Student: The target is a bacterial DUF2442 domain-containing protein, and the binder is a nanobody facing a site made largely of its strands.

The target sequence is: MHYVTDVKHLSGYRLLVTFEDAVRKVVDLQPHLGGEIFEPLKDLDYFKTVRVNRDIDTIVWDNDADFSPDFLYEIGAAIAEPTATAGGQAR

The starting nanobody is: EVQLVESGGGLVQPGGSLTLSCAASGFTVSTYFMAWYRQAPGKKRELVAFIDDGGVTDYMDSVKGRFTISRDNAKNSVYLQMNSLRAEDTAVYYCAALEYGSKEPSWGQGTLVTVSS

Computed backbone of the complex, before any changes:
């Protein structure tokens, strides 16, 4: 459903992920680095080499670790505007 | 209790500068993602700039090179330096604190910036 168009490393194991509709989310991957394929990602110098693979439209590392766009969307904290803005009124 | 108080808005001529301030209480700004949003009448609220807990910043394209977000941990405050202001920068500016995993940011009350000749 979702696809990733851009990624930027923030601090720690957090990424700023941009999706197909220009929605941007902060994703903290620290709790999700379990397993052998993710073990190298615990090295922050390696972690920050993340890039978008245009063939699968998600983030990848050189060791082929990846996360699905739908998972990133689900766990991410939105920093975009609220989903509903009634004539510019704030709550 | 989390509180955010914006200040520094006002009327300014095109090409002018303003510094917005956001004083926080009830939490430590250095442990949150802090952001400035703006909303012009009849438009959606949009992200202008943010600074994460490690000091990494990002900006919307139309303000890059003109606006600078910064944080002063000793004063528990966040700032937005706005230079080379344009009429399209006219909006109410909101300080926001974003906790990872939260559904919505905590918002301040907003401060009005009017850029008009």
């Amino acid at each position: 459903m979702h696809y990733v168009t851009d990624v930027k490393h923030l601090s720690g194991y957090r990424l700023l992920v941009t999706f197909e509709d220009a929605v941007r989310k902060v994703v903290d991957l620290q709790p999700h680095l379990g397993g052998e394929i993710f073990e190298p990602l615990k090295d922050l110098d390696y972690f920050k080499t993340v890039r978008v693979n245009r063939d699968i439209d998600t983030i990848v590392w050189d060791n082929d670790a990846d996360f699905s766009p739908d998972f990133l969307y689900e766990i991410g904290a939105a920093i975009a505007e609220p989903t509903a803005t009634a004539g510019g009124q704030a709550r | 209790e989390v509180q955010l108080v914006e200040s520094g808005g006002g009327l300014v001529q095109p090409g002018g500068s303003l510094t917005l301030s956001c004083a926080a209480s009830g939490f430590t700004v250095s442990t949150y993602f802090m952001a400035w949003y703006r909303q012009a009448p009849g438009k959606k609220r949009e992200l202008v700039a943010f600074i994460d807990d490690g000091g990494v910043t990002d900006y919307m394209d139309s303000v890059k090179g003109r606006f600078t977000i910064s944080r002063d941990n000793a004063k528990n405050s966040v700032y937005l330096q706005m230079n080379s202001l344009r009429a399209e920068d006219t909006a109410v500016y909101y300080c926001a604190a974003l906790e990872y995993g939260s559904k919505e940011p905590s918002w301040g009350q907003g401060t009005l910036v009017t850029v008009s000749s």

How do they meet?

Tutor: With each chain numbered sequentially, not by an antibody scheme, the binder's CDR2 lies along target Lys8, Leu10 and Ser11 and forms salt bridges to Lys8, Arg14 and Arg24. Framework residues Tyr37, Leu47 and Phe50 gather around target Ile79, while CDR1 and CDR3 reach target Val26. All structures and outcomes here are computed, with a model's assessment of the interface standing in for an experiment.

Student: The first variant is F33L+S102A. In the binder, Phe33 of CDR1 rests against target Arg14 and Val26, while Ser102 of CDR3 has no stable contact. What happens?

Tutor: The pair is predicted to strengthen binding, and this becomes the current lead. Leu33 grazes target Val26, Ala102 grazes Ala77, and binder Leu47 gains contact with Ala80. A smaller residue at 33 may let the surfaces settle together, but neither edit can be credited alone.

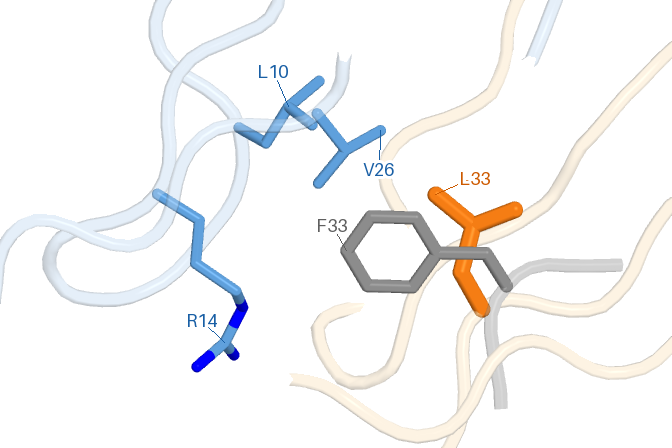
F33L is shown near target Leu10, Arg14 and Val26, with the old side chain gray, the new one orange and target residues blue. The close-ups each come from a single predicted structure, whose polar contacts are dashed; only those that persist from model to model count as bonds in the text.

Student: Asp53 in CDR2 forms the salt bridge with target Arg14. What about D53W?

Tutor: It is predicted to bind more weakly than the current lead. Trp53 lies against target Arg14 and Val26 and hydrogen-bonds to the Ser11 backbone, which apparently cannot repay the lost charge pairing.

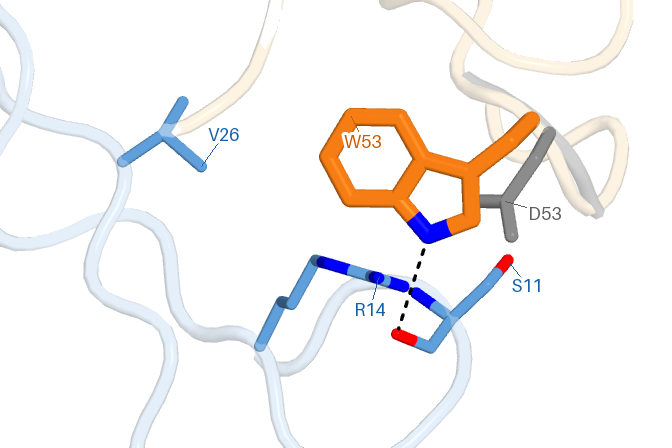
D53W is shown with target Ser11, Arg14 and Val26.

Student: And D53Q+V56I, changing that same aspartate along with binder Val56, which touches target Leu10?

Tutor: The predicted effect is negative. Gln53 hydrogen-bonds to target Arg14, and Ile56 contacts Leu10 and Ser11. The pose shifts, rearranging several contacts and breaking binder Thr57's backbone bond to target Lys8. Lost charge or added bulk could be responsible.

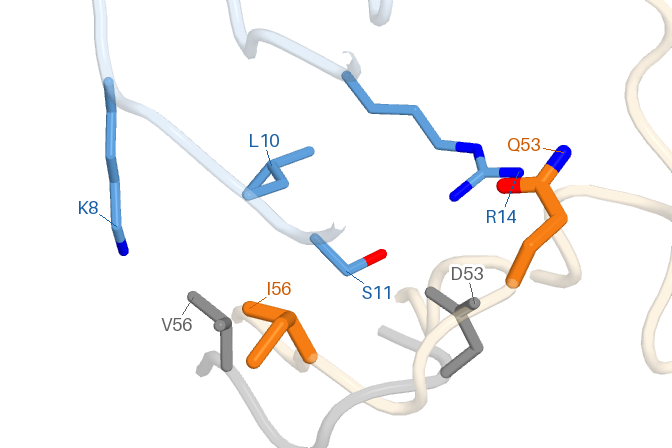
D53Q+V56I is shown with target Lys8, Leu10, Ser11 and Arg14.

Student: In the current lead, Tyr100 of CDR3 lies against target Arg14 and Val26. How does Y100M fare?

Tutor: It is inferior by the score. Met100 keeps the Arg14 contact but loses Val26, suggesting that a flexible chain covers this patch less well than tyrosine.

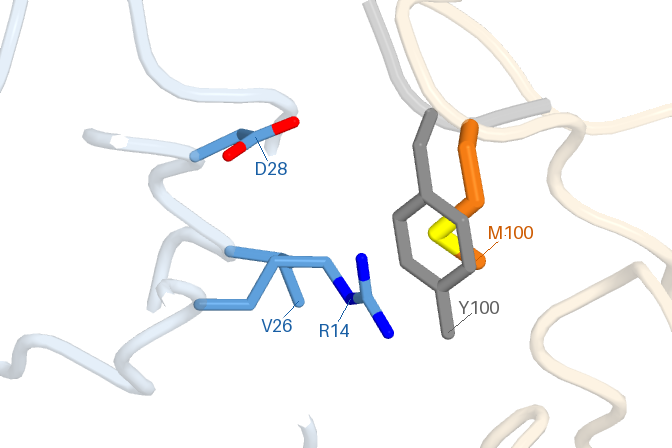
Y100M is shown with target Arg14, Val26 and Asp28.

Student: D53T+K103Y changes the partner of target Arg14 and also CDR3's Lys103, which hydrogen-bonds to the backbone of target Glu74. What is the result?

Tutor: The calculation disfavors it. Thr53 offers Arg14 only a neutral hydrogen bond, and Tyr103 brushes target Ala78 without bonding to Glu74. Either lost interaction might matter.

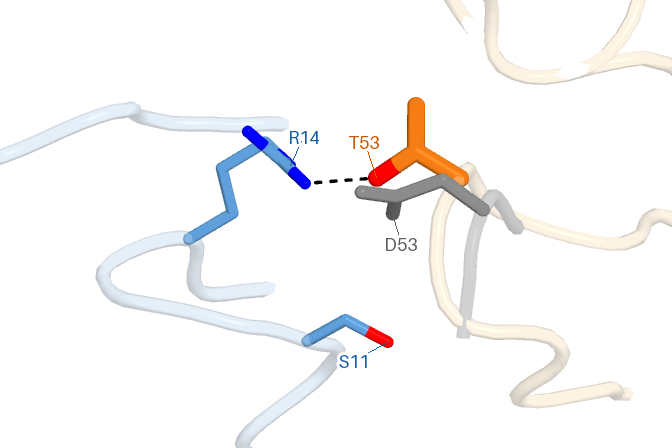
D53T is shown with target Ser11 and Arg14.

Student: What if only that partner of target Glu74 changes, as in K103H?

Tutor: That is predicted to weaken binding. His103 makes no lasting contact, probably because it lacks lysine's reach to the target backbone.

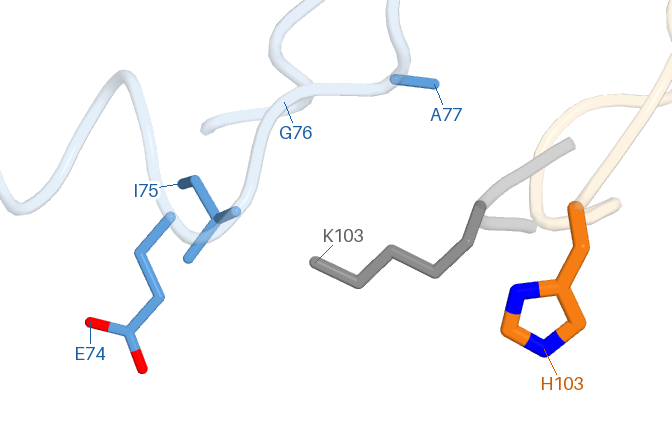
K103H is shown with target Glu74, Ile75, Gly76 and Ala77.

Student: How about Y100W, enlarging the ring that sits on target Arg14 and Val26?

Tutor: Predicted binding is essentially unchanged, so the current lead keeps tyrosine. Trp100 retains only Arg14, while binder Lys103 gains a backbone-to-backbone hydrogen bond with target Ala78. That bond, or a broad ring against arginine's flat charged group, may offset losing Val26.

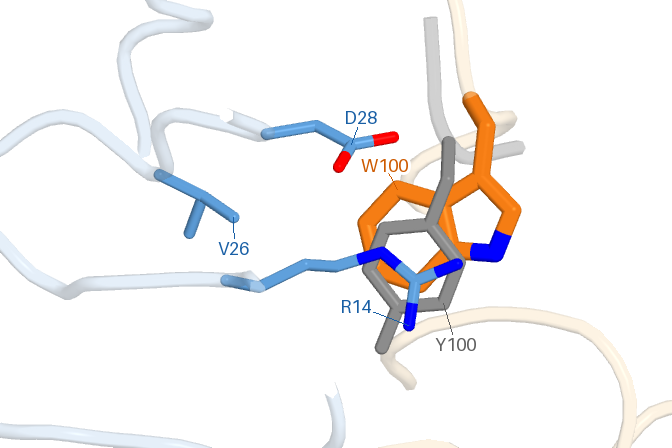
Y100W is shown with target Arg14, Val26 and Asp28.

Student: T57W+Y100Q replaces the same tyrosine and CDR2's Thr57, whose backbone bonds to target Lys8. Where does it land?

Tutor: By the score, it is inferior. Gln100 touches and hydrogen-bonds to target Arg14, but Trp57 only skims Lys8. The pose moves, with binder Lys103 reaching target Ile75 and binder Asp58 losing its Lys8 salt bridge. The cost could come from disturbing CDR2 or removing the ring at 100.

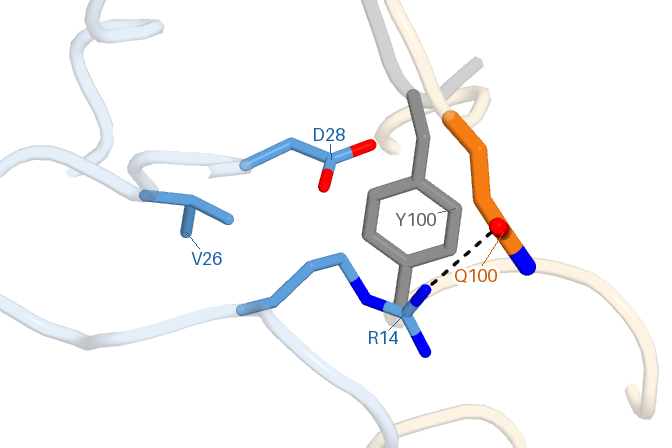
Y100Q is shown with target Arg14, Val26 and Asp28.

Student: Next is L33F+E104D. Binder Leu33 lightly touches target Val26, and Glu104 in CDR3 has no consistent partner.

Tutor: This variant is predicted to bind far more weakly. Phe33 presses against Val26, Asp104 remains unengaged, and the pose shifts, separating binder Leu98 from target Ala77. Bulk at 33 is a plausible cause, although Asp104 could alter the loop's shape.

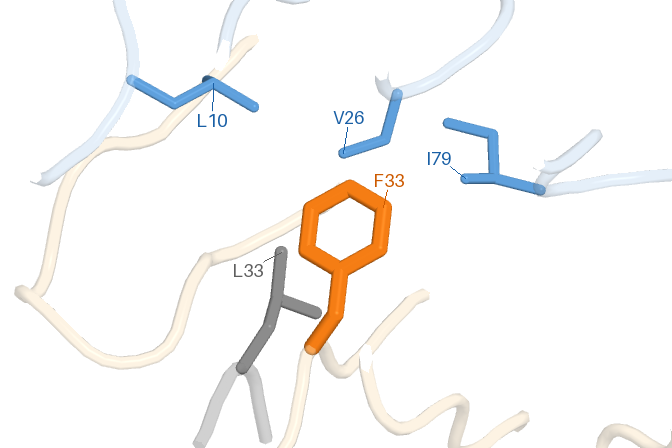
L33F is shown with target Leu10, Val26 and Ile79.

Student: What about K103P+E104D, changing the lysine bonded to target Glu74 and its unengaged neighbor?

Tutor: The predicted effect is negative. Neither new residue holds a target contact, and the binder repositions, bringing its Leu33 against target Ile79. Proline cannot donate lysine's hydrogen bond and may also constrain the loop awkwardly, though its effect is not isolated.

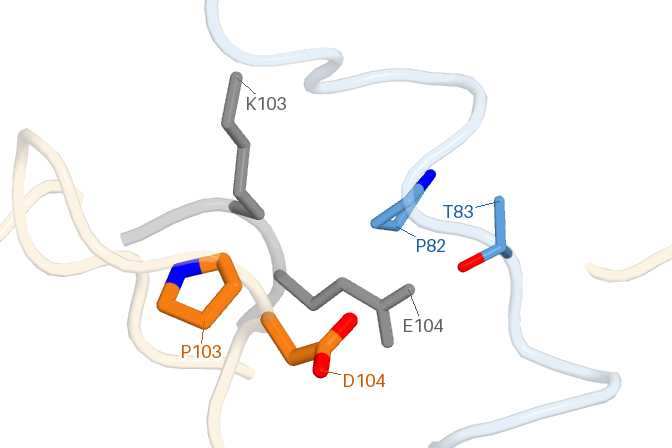
K103P+E104D is shown near target Pro82 and Thr83, with the old binder laid onto the new pose.

Student: V56T+L98V alters two nonpolar binder contacts, Val56 with target Leu10 and CDR3's Leu98 with target Ala77. How does it compare?

Tutor: It is disfavored by the calculation. Thr56 keeps Leu10 and adds a hydrogen bond to target Ser11, while Val98 meets Ile79 instead of Ala77. The new bond may not compensate for a more polar residue at 56 and a shorter one at 98.

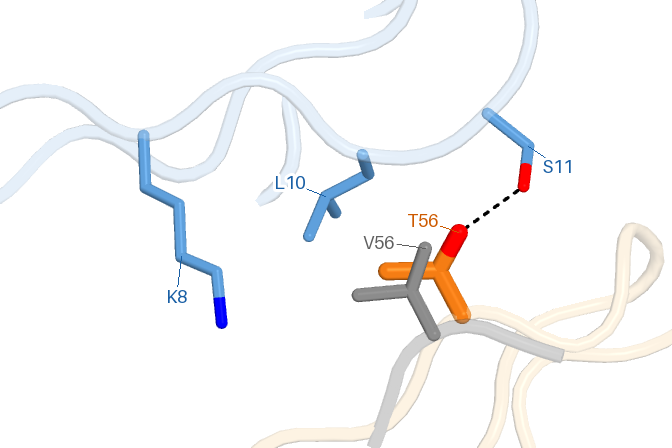
V56T is shown with target Lys8, Leu10 and Ser11.

Student: And L33Y+D53E, at the light contact with target Val26 and the salt bridge to target Arg14?

Tutor: Binding is predicted to weaken greatly. Glu53 preserves the bridge, and Tyr33 contacts Val26 and hydrogen-bonds to Arg14, yet binder Leu98 loses target Ala77. Two larger residues around Arg14 may crowd the interface.

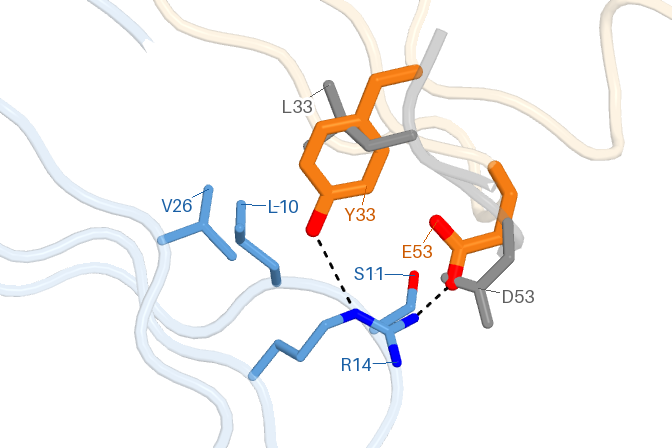
L33Y+D53E is shown with target Leu10, Ser11, Arg14 and Val26.

Student: Y100I+E104L replaces the tyrosine on target Arg14 and Val26, plus the partnerless glutamate. What follows?

Tutor: The variant is far inferior by the score. Ile100 still touches both residues, Leu104 finds no stable partner, and binder Leu98 leaves target Ala77. The contacts hardly explain so large a drop, though losing the ring or the charge might reshape CDR3.

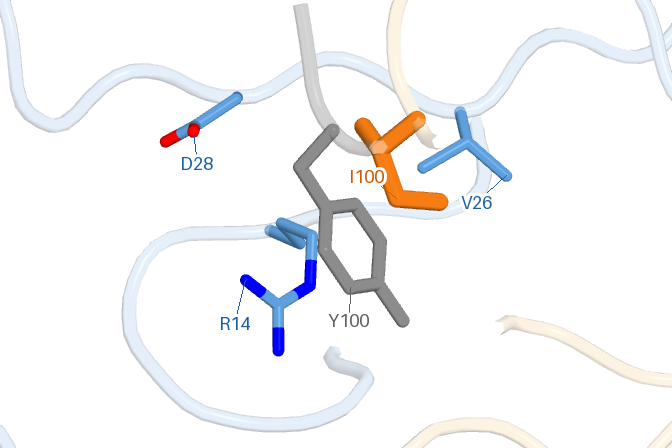
Y100I is shown with target Arg14, Val26 and Asp28.

Student: What does L33H+D53S do, replacing the leucine beside target Val26 and the aspartate paired with target Arg14?

Tutor: The calculation strongly disfavors it. The binder cannot be placed reliably, so there are no contacts to interpret. Giving up a nonpolar side chain and a salt bridge together may be too costly.

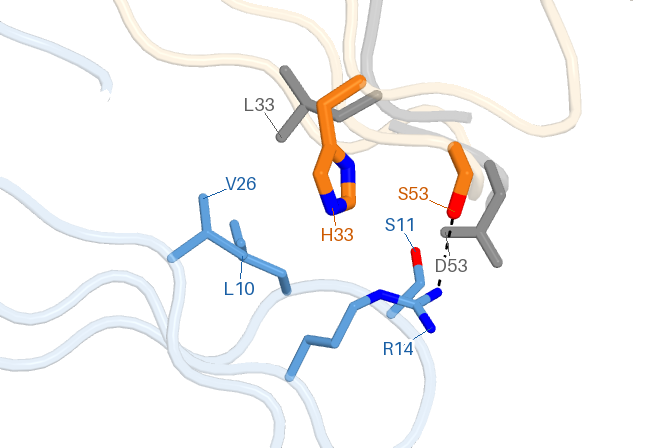
L33H+D53S is shown with target Leu10, Ser11, Arg14 and Val26.

Student: And L33M alone, at that glancing contact with target Val26?

Tutor: It is predicted to bind more weakly. Met33 contacts target Val26 and Ile79, but binder Leu98 again loses Ala77. This single edit suggests that a longer side chain at 33 gains contact at the expense of CDR3's fit.

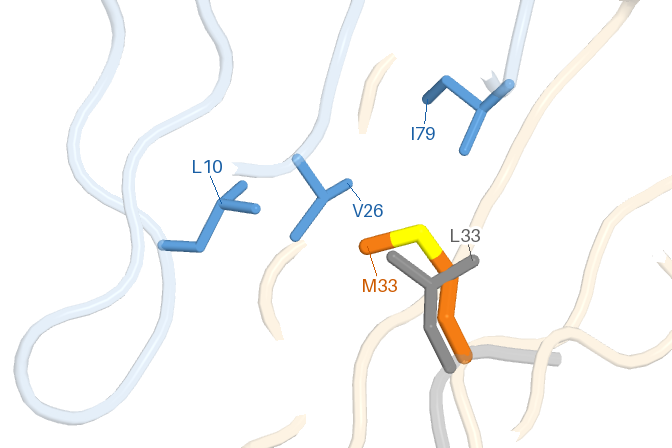
L33M is shown with target Leu10, Val26 and Ile79.

Student: Pro105 in CDR3 has no persistent target contact. What does P105L do?

Tutor: This variant is predicted to bind more tightly and becomes the current lead. Leu105 just reaches target Ala78, and binder Lys103 adds contact with Ile75. With so little direct contact, the benefit may come from releasing proline's constraint on the loop.

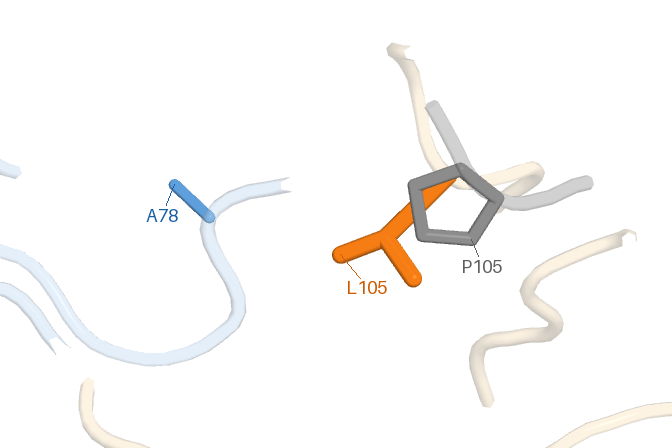
P105L is shown with target Ala78.

Student: Which design is best overall?

Tutor: It carries F33L+S102A+P105L and is predicted to bind far more tightly than the start, with moderate confidence in the modelled interface.

Its sequence is: EVQLVESGGGLVQPGGSLTLSCAASGFTVSTYLMAWYRQAPGKKRELVAFIDDGGVTDYMDSVKGRFTISRDNAKNSVYLQMNSLRAEDTAVYYCAALEYGAKELSWGQGTLVTVSS

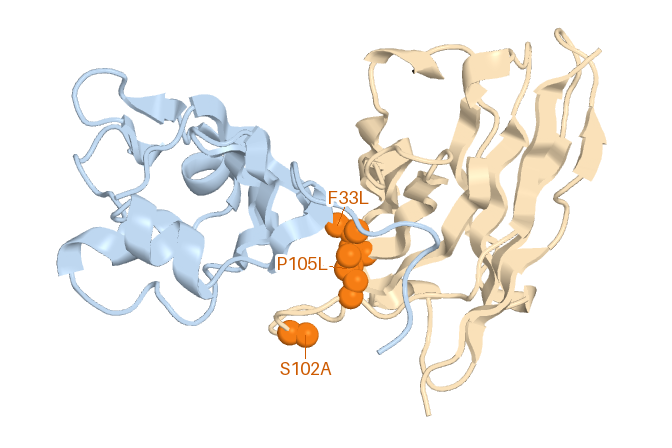
The final complex is shown with the target pale blue, the binder pale orange and the side chains changed by F33L+S102A+P105L as orange spheres.

Student: So what does this target want from a binder?

Tutor: The predictions favor a nonpolar center bordered by polar contacts. Binder Tyr37, Leu47 and Phe50 surround target Ile79, Asp52 and Gly54 bond to target Ser11, and Asp58 pairs with target Arg24, though no variant tests those positions. Among those varied, the predictions favor a short acid at 53 for target Arg14, an aromatic ring at 100 against the same arginine, and lysine at 103 to reach the target's Glu74 backbone. They also favor leucine at 33 and 105. Support for binder Val56, Thr57, Leu98 and Ala102 comes only from paired edits.

The calculations argue against neutralizing binder position 53, putting longer or aromatic side chains at 33, or pulling Leu98 away from target Ala77. Added contacts are no guarantee here, since several disfavored variants gain one while giving up another.